Client: A tyrosine on a helix of my target offers both a ring to lean against and a hydroxyl for hydrogen bonding. The protein is a putative luciferase-like monooxygenase from Streptomyces olivochromogenes, and my binder is an antibody Fv, numbered sequentially along each chain.

Target: MGPQALRAAGELADGILPYLAGPRALSEHIVPALTAAAEAAGRPAPRIVALVSGVVTDEVDAVRAKVTEQLAFYEQIPSYARVIELSGGRRASDVAVIGDEKTVAAEVRRYRDAGATEVVFSGTEIAGEADRRRTWTLLGELAG

Starting Fv: VH: EVQLVESGGGLIQPGGSLRLSCVVSGFSINNGLVSWIRQAPGKGLEWVSVILNEYLSFYADSVKGRFTISRDSSQNTLYLQMNSLRAEDTAVYYCARSYSGFDAWGQGTLVTVSS VL: DIQMTQSPSPLSASVGDRVTITCQASQDIGKYLNWYQQKPGKAPKLLIHDASTLQAGVPSRFSGSGSGTDFTFTISSLQPEDIATYYCQQYDSIHITFGGGTKVEIK

Predicted structure:
Amino acid sequence: MGPQALRAAGELADGILPYLAGPRALSEHIVPALTAAAEAAGRPAPRIVALVSGVVTDEVDAVRAKVTEQLAFYEQIPSYARVIELSGGRRASDVAVIGDEKTVAAEVRRYRDAGATEVVFSGTEIAGEADRRRTWTLLGELAG
Amino acid sequence: EVQLVESGGGLIQPGGSLRLSCVVSGFSINNGLVSWIRQAPGKGLEWVSVILNEYLSFYADSVKGRFTISRDSSQNTLYLQMNSLRAEDTAVYYCARSYSGFDAWGQGTLVTVSS
Amino acid sequence: DIQMTQSPSPLSASVGDRVTITCQASQDIGKYLNWYQQKPGKAPKLLIHDASTLQAGVPSRFSGSGSGTDFTFTISSLQPEDIATYYCQQYDSIHITFGGGTKVEIK
């Protein structure tokens, strides 16, 4: 696995920023590969910041349709197409986190359980300012 | 009609800075990938950078740490901030749409780094 | 980074000749390879994507084949307007790389 999943990730000074990599891709592929590389180099475990497309919203079907359209171009990028598949998705939007506070909180926990050091959301404005604020409020409560 | 128009090139001394702009029409900068690609005089093509979203940008090793890609969605414009310029950065800089095949290109803007 | 090696460079041929350009990748890139034509003073033009799929409007004398590490671009019967530099480009990696180019000239 290793090299393909890592090709889709951004670089940080002390870690990586995987995008469109769901909990299964993280736990089964990305985290093991990154841990092995750090051990081989004699370095501490890297920080893993899971970047997630998502939003807290009551308008789940409508928002998922928008996310599907906006993220479709990632499906044309081989490294992202691979990480979507490893996450169990067929579309990029299948890896997005969309739902009420309970749904989103449960998924953030799955990311952390999979080895993400932090979880960061992108595109939170897609369902409007109120839902963006709901999202930021929830993520602030979950930080730690 | 898809169009990309670069600007901001010019003559600059080594160590100087320039900001290039790429104004896009016919599609949203947020819904399609636009890369910076350069070509030194008489040389081949070199991919420089792409921005995927507000958190993810990628750079060729030759420019990493010196160049910064960004975009302004409200103006449908891509930027390339070039710092610590070197003679080897002399090139025509293109912006081009689509990661999986560059099917639309701008006309290019010339950057000359010379003392 | 994935290195792309093109050959020959340059290439001289007569009108009507079959022209073959090869591109070798430093690692397996599947079919994620494109071919471009560039004339002096112009931006490159995409001719072939995903190793073998012609762009709309590209004449049928142009073709591409290959997968993995070895790729071939062919002009079945060279025309005067085909005088240009041709580039391969991989996109298997987010760090895109181009071949060095093959300048096609008339003898």

Consultant: That is target Tyr74, which VH Leu52 and Asn53 hydrogen-bond in CDR-H2. Nearby, VH Tyr55 and Leu56 cover a largely hydrophobic patch around target Leu51, while VL Asp92 forms a salt bridge with target Arg7. None of these binders has been made or assayed; all structures and outcomes are predictions.

Client: What about tyrosine in place of VH Asn31, with glutamate in place of VL Asp92?

Consultant: The candidate ranks level with the start, which remains the running best. In CDR-H1, tyrosine turns a glancing contact with target Gln70 into packing and a hydrogen bond. In CDR-L3, the longer glutamate keeps the salt bridge and hydrogen-bonds target Gln4. Extra contacts need not improve a design.

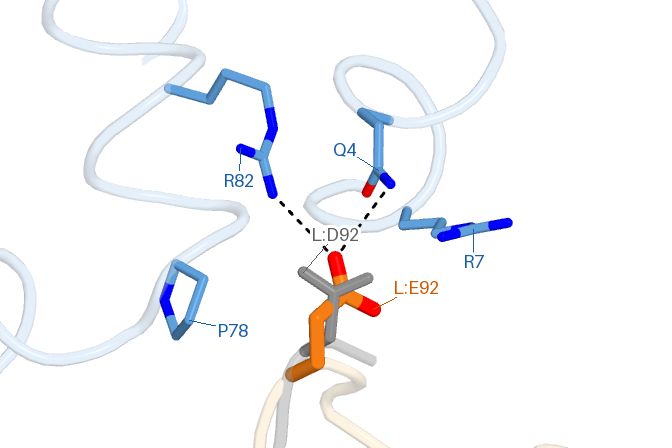
Glutamate (orange) in place of VL Asp92 (gray), with target Gln4, Arg7, Pro78 and Arg82 in blue. Each close-up shows one of several predicted models, with close polar atoms joined by dashes; some don't hold up in repeat predictions, and the text doesn't count them.

Client: And histidine in place of VL Tyr32?

Consultant: It ranks about the same and is not kept. Either ring at this CDR-L1 position rests against target Pro78.

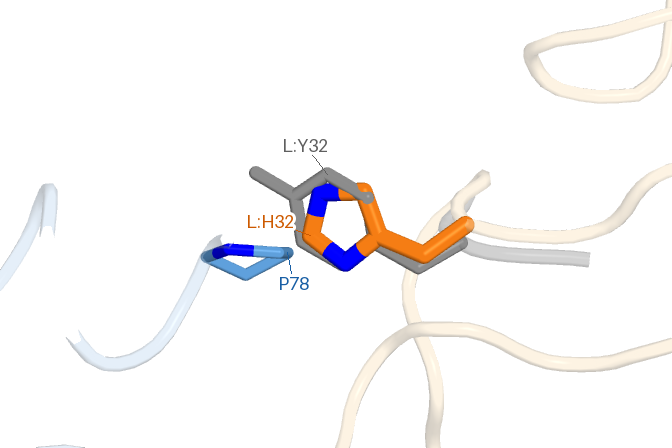
Histidine in place of VL Tyr32, beside target Pro78.

Client: Asparagine in place of VH Gly32?

Consultant: The rank hardly moves, so glycine stays. Despite gaining a side chain, this CDR-H1 position still only grazes target Phe73.

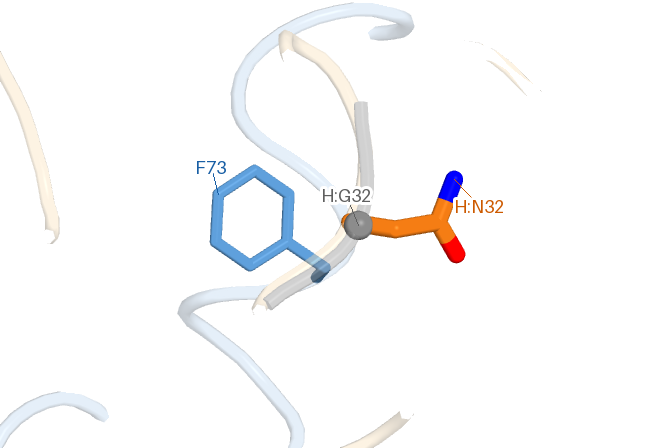
Asparagine in place of VH Gly32, near target Phe73.

Client: Suppose VH takes leucine in place of Asn30, tyrosine in place of Leu33 and tryptophan in place of Asn53, with methionine in place of VL Tyr91?

Consultant: That ranks far worse and is dropped. Originally, VH Asn30 skims target Phe73, VH Leu33 meets target Phe73 and Ile77, VH Asn53 bonds to target Tyr74, and VL Tyr91 covers target Pro78. The candidate cannot be placed reliably, so its contacts are unknown. Bulkier rings may crowd the site, but no single change can be blamed.

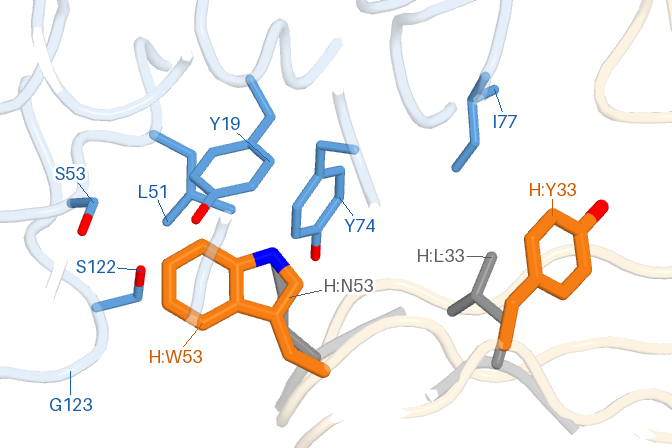
Tryptophan in place of VH Asn53 and tyrosine in place of VH Leu33, overlaid on the earlier pose near target Tyr74 and Ile77.

Client: How does methionine in place of VH Tyr99 fare?

Consultant: It ranks alongside the start, which stands. The flexible hydrophobic chain lies against target Ile77, as the CDR-H3 ring does.

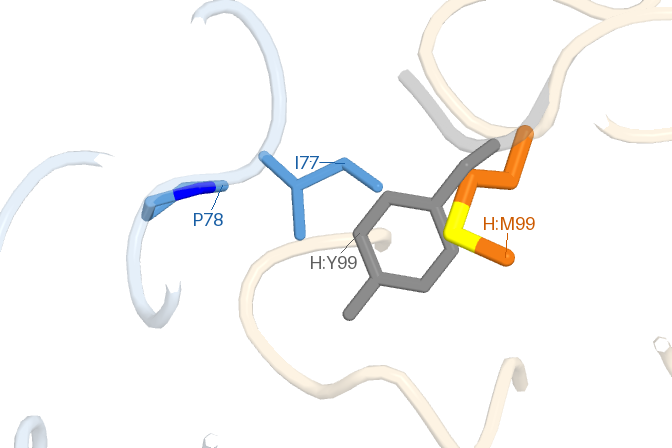
Methionine in place of VH Tyr99, with target Ile77 and Pro78.

Client: And lysine in place of VH Tyr99?

Consultant: This ranks better and becomes the running best. Lysine gives up the packing against target Ile77 and merely brushes target Gln76, so its contacts do not explain the gain.

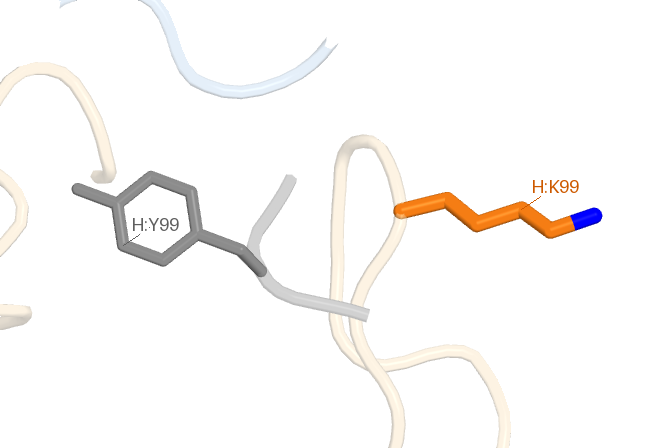
Lysine in place of VH Tyr99, with the old binder overlaid on the new pose.

Client: Phenylalanine in place of VH Asn31, plus leucine in place of VH Tyr55?

Consultant: The pair leaves the rank essentially unchanged, and neither is kept. Phenylalanine meets target Gln70, as asparagine now does. The smaller leucine holds target Leu51 but loses target Val120 and Ser122.

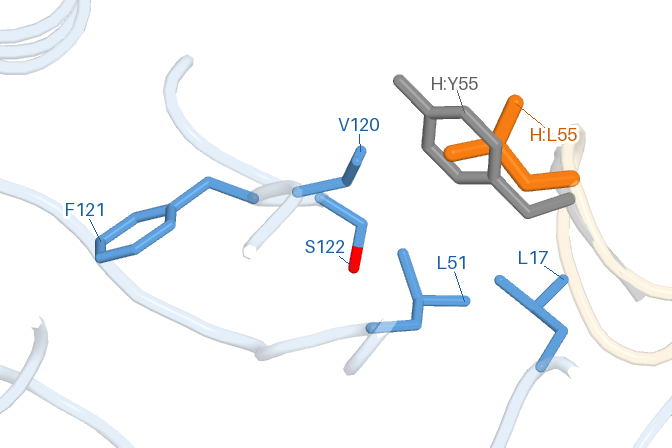
Leucine in place of VH Tyr55, facing target Leu51, Val120 and Ser122.

Client: What does threonine in place of VL Asp92 do?

Consultant: It ranks about even, so aspartate stays. Salt bridges to target Arg7 and Arg82, both present in the running best, vanish. A backbone hydrogen bond to target Ser79 appears, and VL Ser93 settles against target Arg7, perhaps compensating.

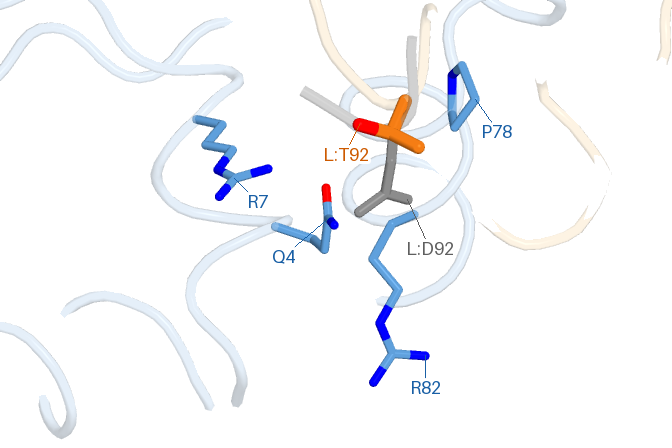
Threonine in place of VL Asp92, near target Arg7 and Arg82.

Client: Phenylalanine in place of VH Tyr55, with alanine in place of VH Phe58?

Consultant: There is no real difference in rank, and neither carries forward. Phenylalanine keeps tyrosine's contacts, suggesting the hydroxyl is dispensable. Alanine loses target Ala9 and Gly10, while VL gains contacts with target Arg7.

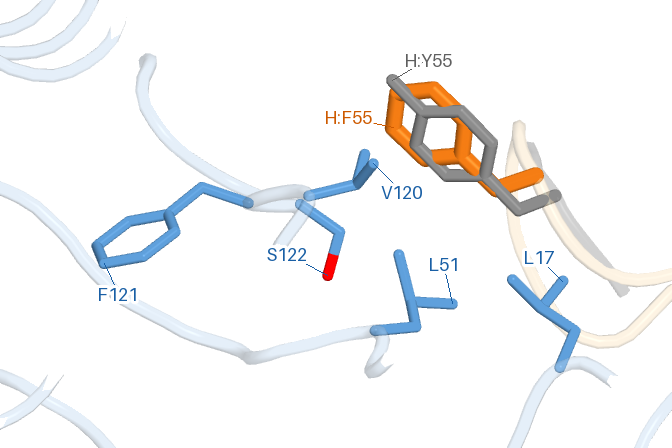
Phenylalanine in place of VH Tyr55, facing target Leu51, Val120 and Ser122.

Client: Alanine in place of VH Ser100?

Consultant: The candidate ranks much the same and is set aside. This CDR-H3 serine scarcely reaches target Gln76, and alanine makes no lasting contact, so little seems at stake.

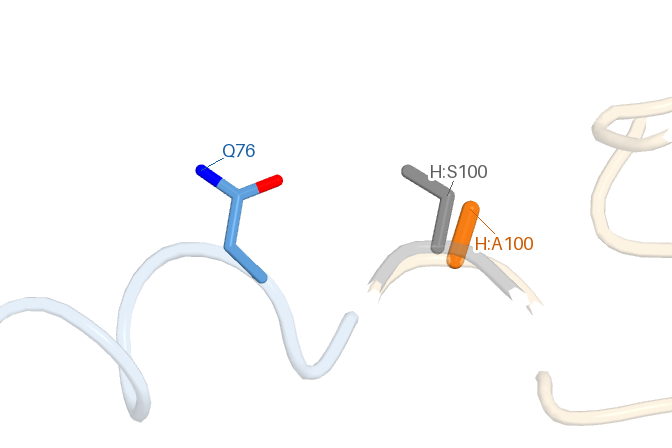
Alanine in place of VH Ser100, near target Gln76.

Client: What about valine in place of VH Gly32?

Consultant: It roughly ties in rank, leaving the running best intact. The branched hydrophobic side chain touches target Phe73 only lightly, as glycine does.

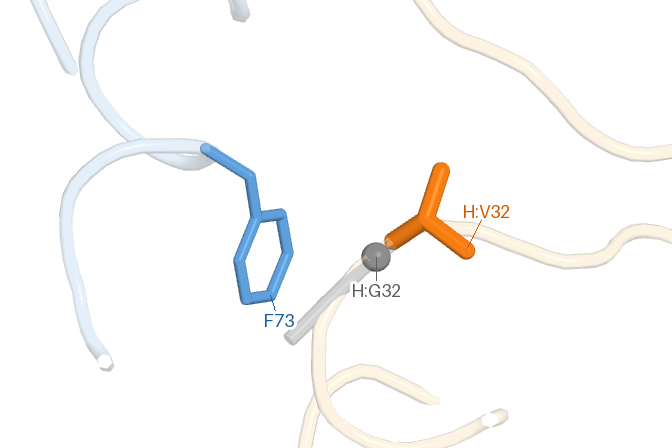
Valine in place of VH Gly32, near target Phe73.

Client: Suppose VH has lysine in place of Gly32, alanine in place of Leu33 and leucine in place of Tyr55, with phenylalanine in place of VL Ile94?

Consultant: Together they rank far worse and are discarded. VH Lys32 still only skims target Phe73, VH Ala33 loses target Ile77, and VH Leu55 loses target Val120 and Ser122. VL Phe94 presses against target Arg7, Ile77 and Tyr80, where isoleucine makes only faint contact. Unchanged VH Leu56 also loses target Leu17 and Leu51. Poorer coverage of the hydrophobic patch may contribute, though the cause is not isolated.

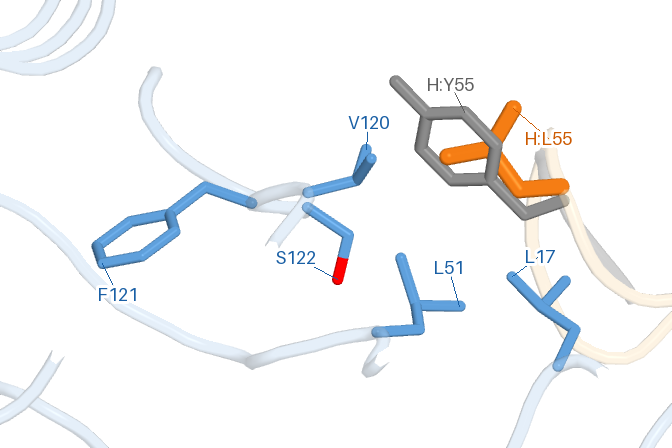
Leucine in place of VH Tyr55, with target Leu17, Leu51, Val120 and Ser122.

Client: Tyrosine in place of VH Asn31, together with histidine in place of VL Tyr32?

Consultant: The pair ranks better, and both join VH Lys99 in the running best. Tyrosine adds a hydrogen bond to the packing against target Gln70, and histidine keeps target Pro78, although VL Asp92 lets go of target Arg82. Each change appears in an earlier level candidate, so the benefit may depend on their pairing or on the lysine.

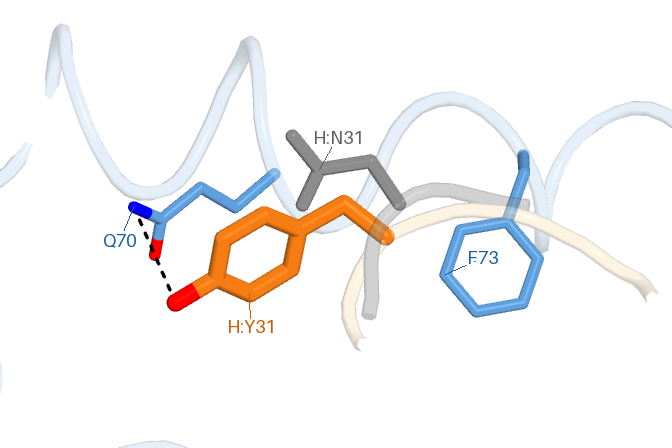
Tyrosine in place of VH Asn31, beside target Gln70 and Phe73.

Client: How about tyrosine in place of VH Leu52?

Consultant: It ranks worse, so leucine stays. The ring retains target Tyr74 and Tyr80 and adds target Ile77. However, the hydrogen bonds from VH Asn53 to target Tyr74 and from VH Tyr31 to target Gln70 disappear, and VH Leu56 loses target Leu17. The added bulk probably displaces its neighbours.

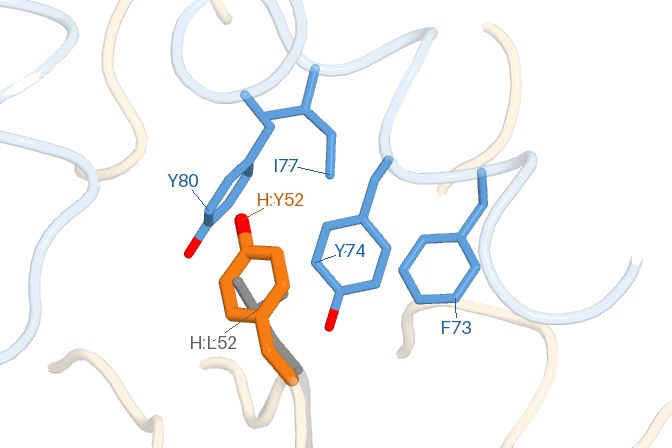
Tyrosine in place of VH Leu52, among target Phe73, Tyr74, Ile77 and Tyr80.

Client: What if VH takes asparagine in place of Gly32, alanine in place of Leu33 and glycine in place of Ser100, with glutamate in place of VL Asp92?

Consultant: This candidate ranks better, and all four changes enter the running best. VH Ala33 keeps target Phe73 but releases target Ile77, which VH Leu52 picks up. VH Asn32 and Gly100 only graze target Phe73 and Gln76, respectively, and VL Glu92 preserves the bridge to target Arg7. VH Tyr31 trades its hydrogen bond for packing against target Glu69. The loops may settle more comfortably, but the credit belongs to the set.

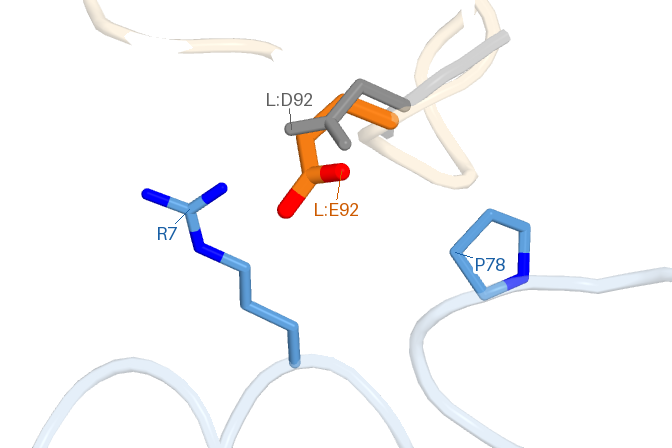
Glutamate in place of VL Asp92, with target Arg7 and Pro78.

Client: And in VH, proline in place of Leu52, aspartate in place of Tyr55 and glutamate in place of Leu56, with leucine in place of VL Gln27?

Consultant: That set ranks far worse and is not adopted. The binder shifts, and VH Pro52, lacking an amide hydrogen, loses the backbone bond to target Tyr74. VH Asp55 exchanges hydrophobic packing for a bond to the target Gly123 backbone, close to like-charged target Glu125. VH Glu56 bonds to target Tyr74 but abandons target Leu17 and Leu51. VL Leu27 meets target Gln4 instead of brushing Arg7, and VL Glu92 loses its salt bridge. Acids plausibly suit this greasy patch poorly, though the effects cannot be separated.

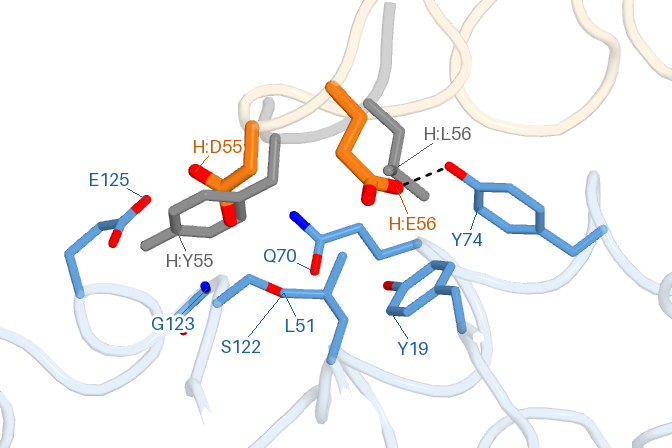
Glutamate in place of VH Leu56 and aspartate in place of VH Tyr55, with the old binder overlaid on the new pose near target Tyr19, Tyr74, Gly123 and Glu125.

Client: Which design comes out best overall?

Consultant: The one carrying VH Tyr31, Asn32, Ala33, Lys99 and Gly100 with VL His32 and Glu92. It ranks far better than the start, and its interface is predicted with confidence.

Final Fv: VH: EVQLVESGGGLIQPGGSLRLSCVVSGFSINYNAVSWIRQAPGKGLEWVSVILNEYLSFYADSVKGRFTISRDSSQNTLYLQMNSLRAEDTAVYYCARSKGGFDAWGQGTLVTVSS VL: DIQMTQSPSPLSASVGDRVTITCQASQDIGKHLNWYQQKPGKAPKLLIHDASTLQAGVPSRFSGSGSGTDFTFTISSLQPEDIATYYCQQYESIHITFGGGTKVEIK

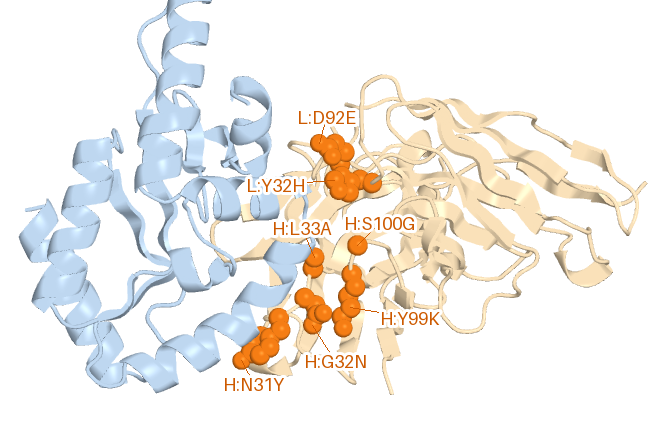
The whole final complex, with the target pale blue, the binder pale orange and side chains that differ from the start as orange spheres.

Client: So what does this target want from a binder?

Consultant: The predictions favor a CDR-H2 that holds target Tyr74 through VH Leu52 and Asn53, and covers the patch around target Leu51 with hydrophobic side chains at VH 55 and 56. At VH 55, tyrosine, phenylalanine and leucine all appear tolerable. Around that core, they favor VH Tyr31 against target Glu69 and Gln70, rings at VL 32 and 91 against target Pro78, and an acid at VL 92 facing target Arg7, though threonine does about as well as aspartate. Lysine is preferred at VH 99 for unclear reasons, while alanine at VH 33, against target Phe73, seems to depend on its accompanying changes. They disfavor tyrosine at VH 52, and combinations that bring large rings to VH 33 and 53, or proline and acids to VH 52, 55 and 56.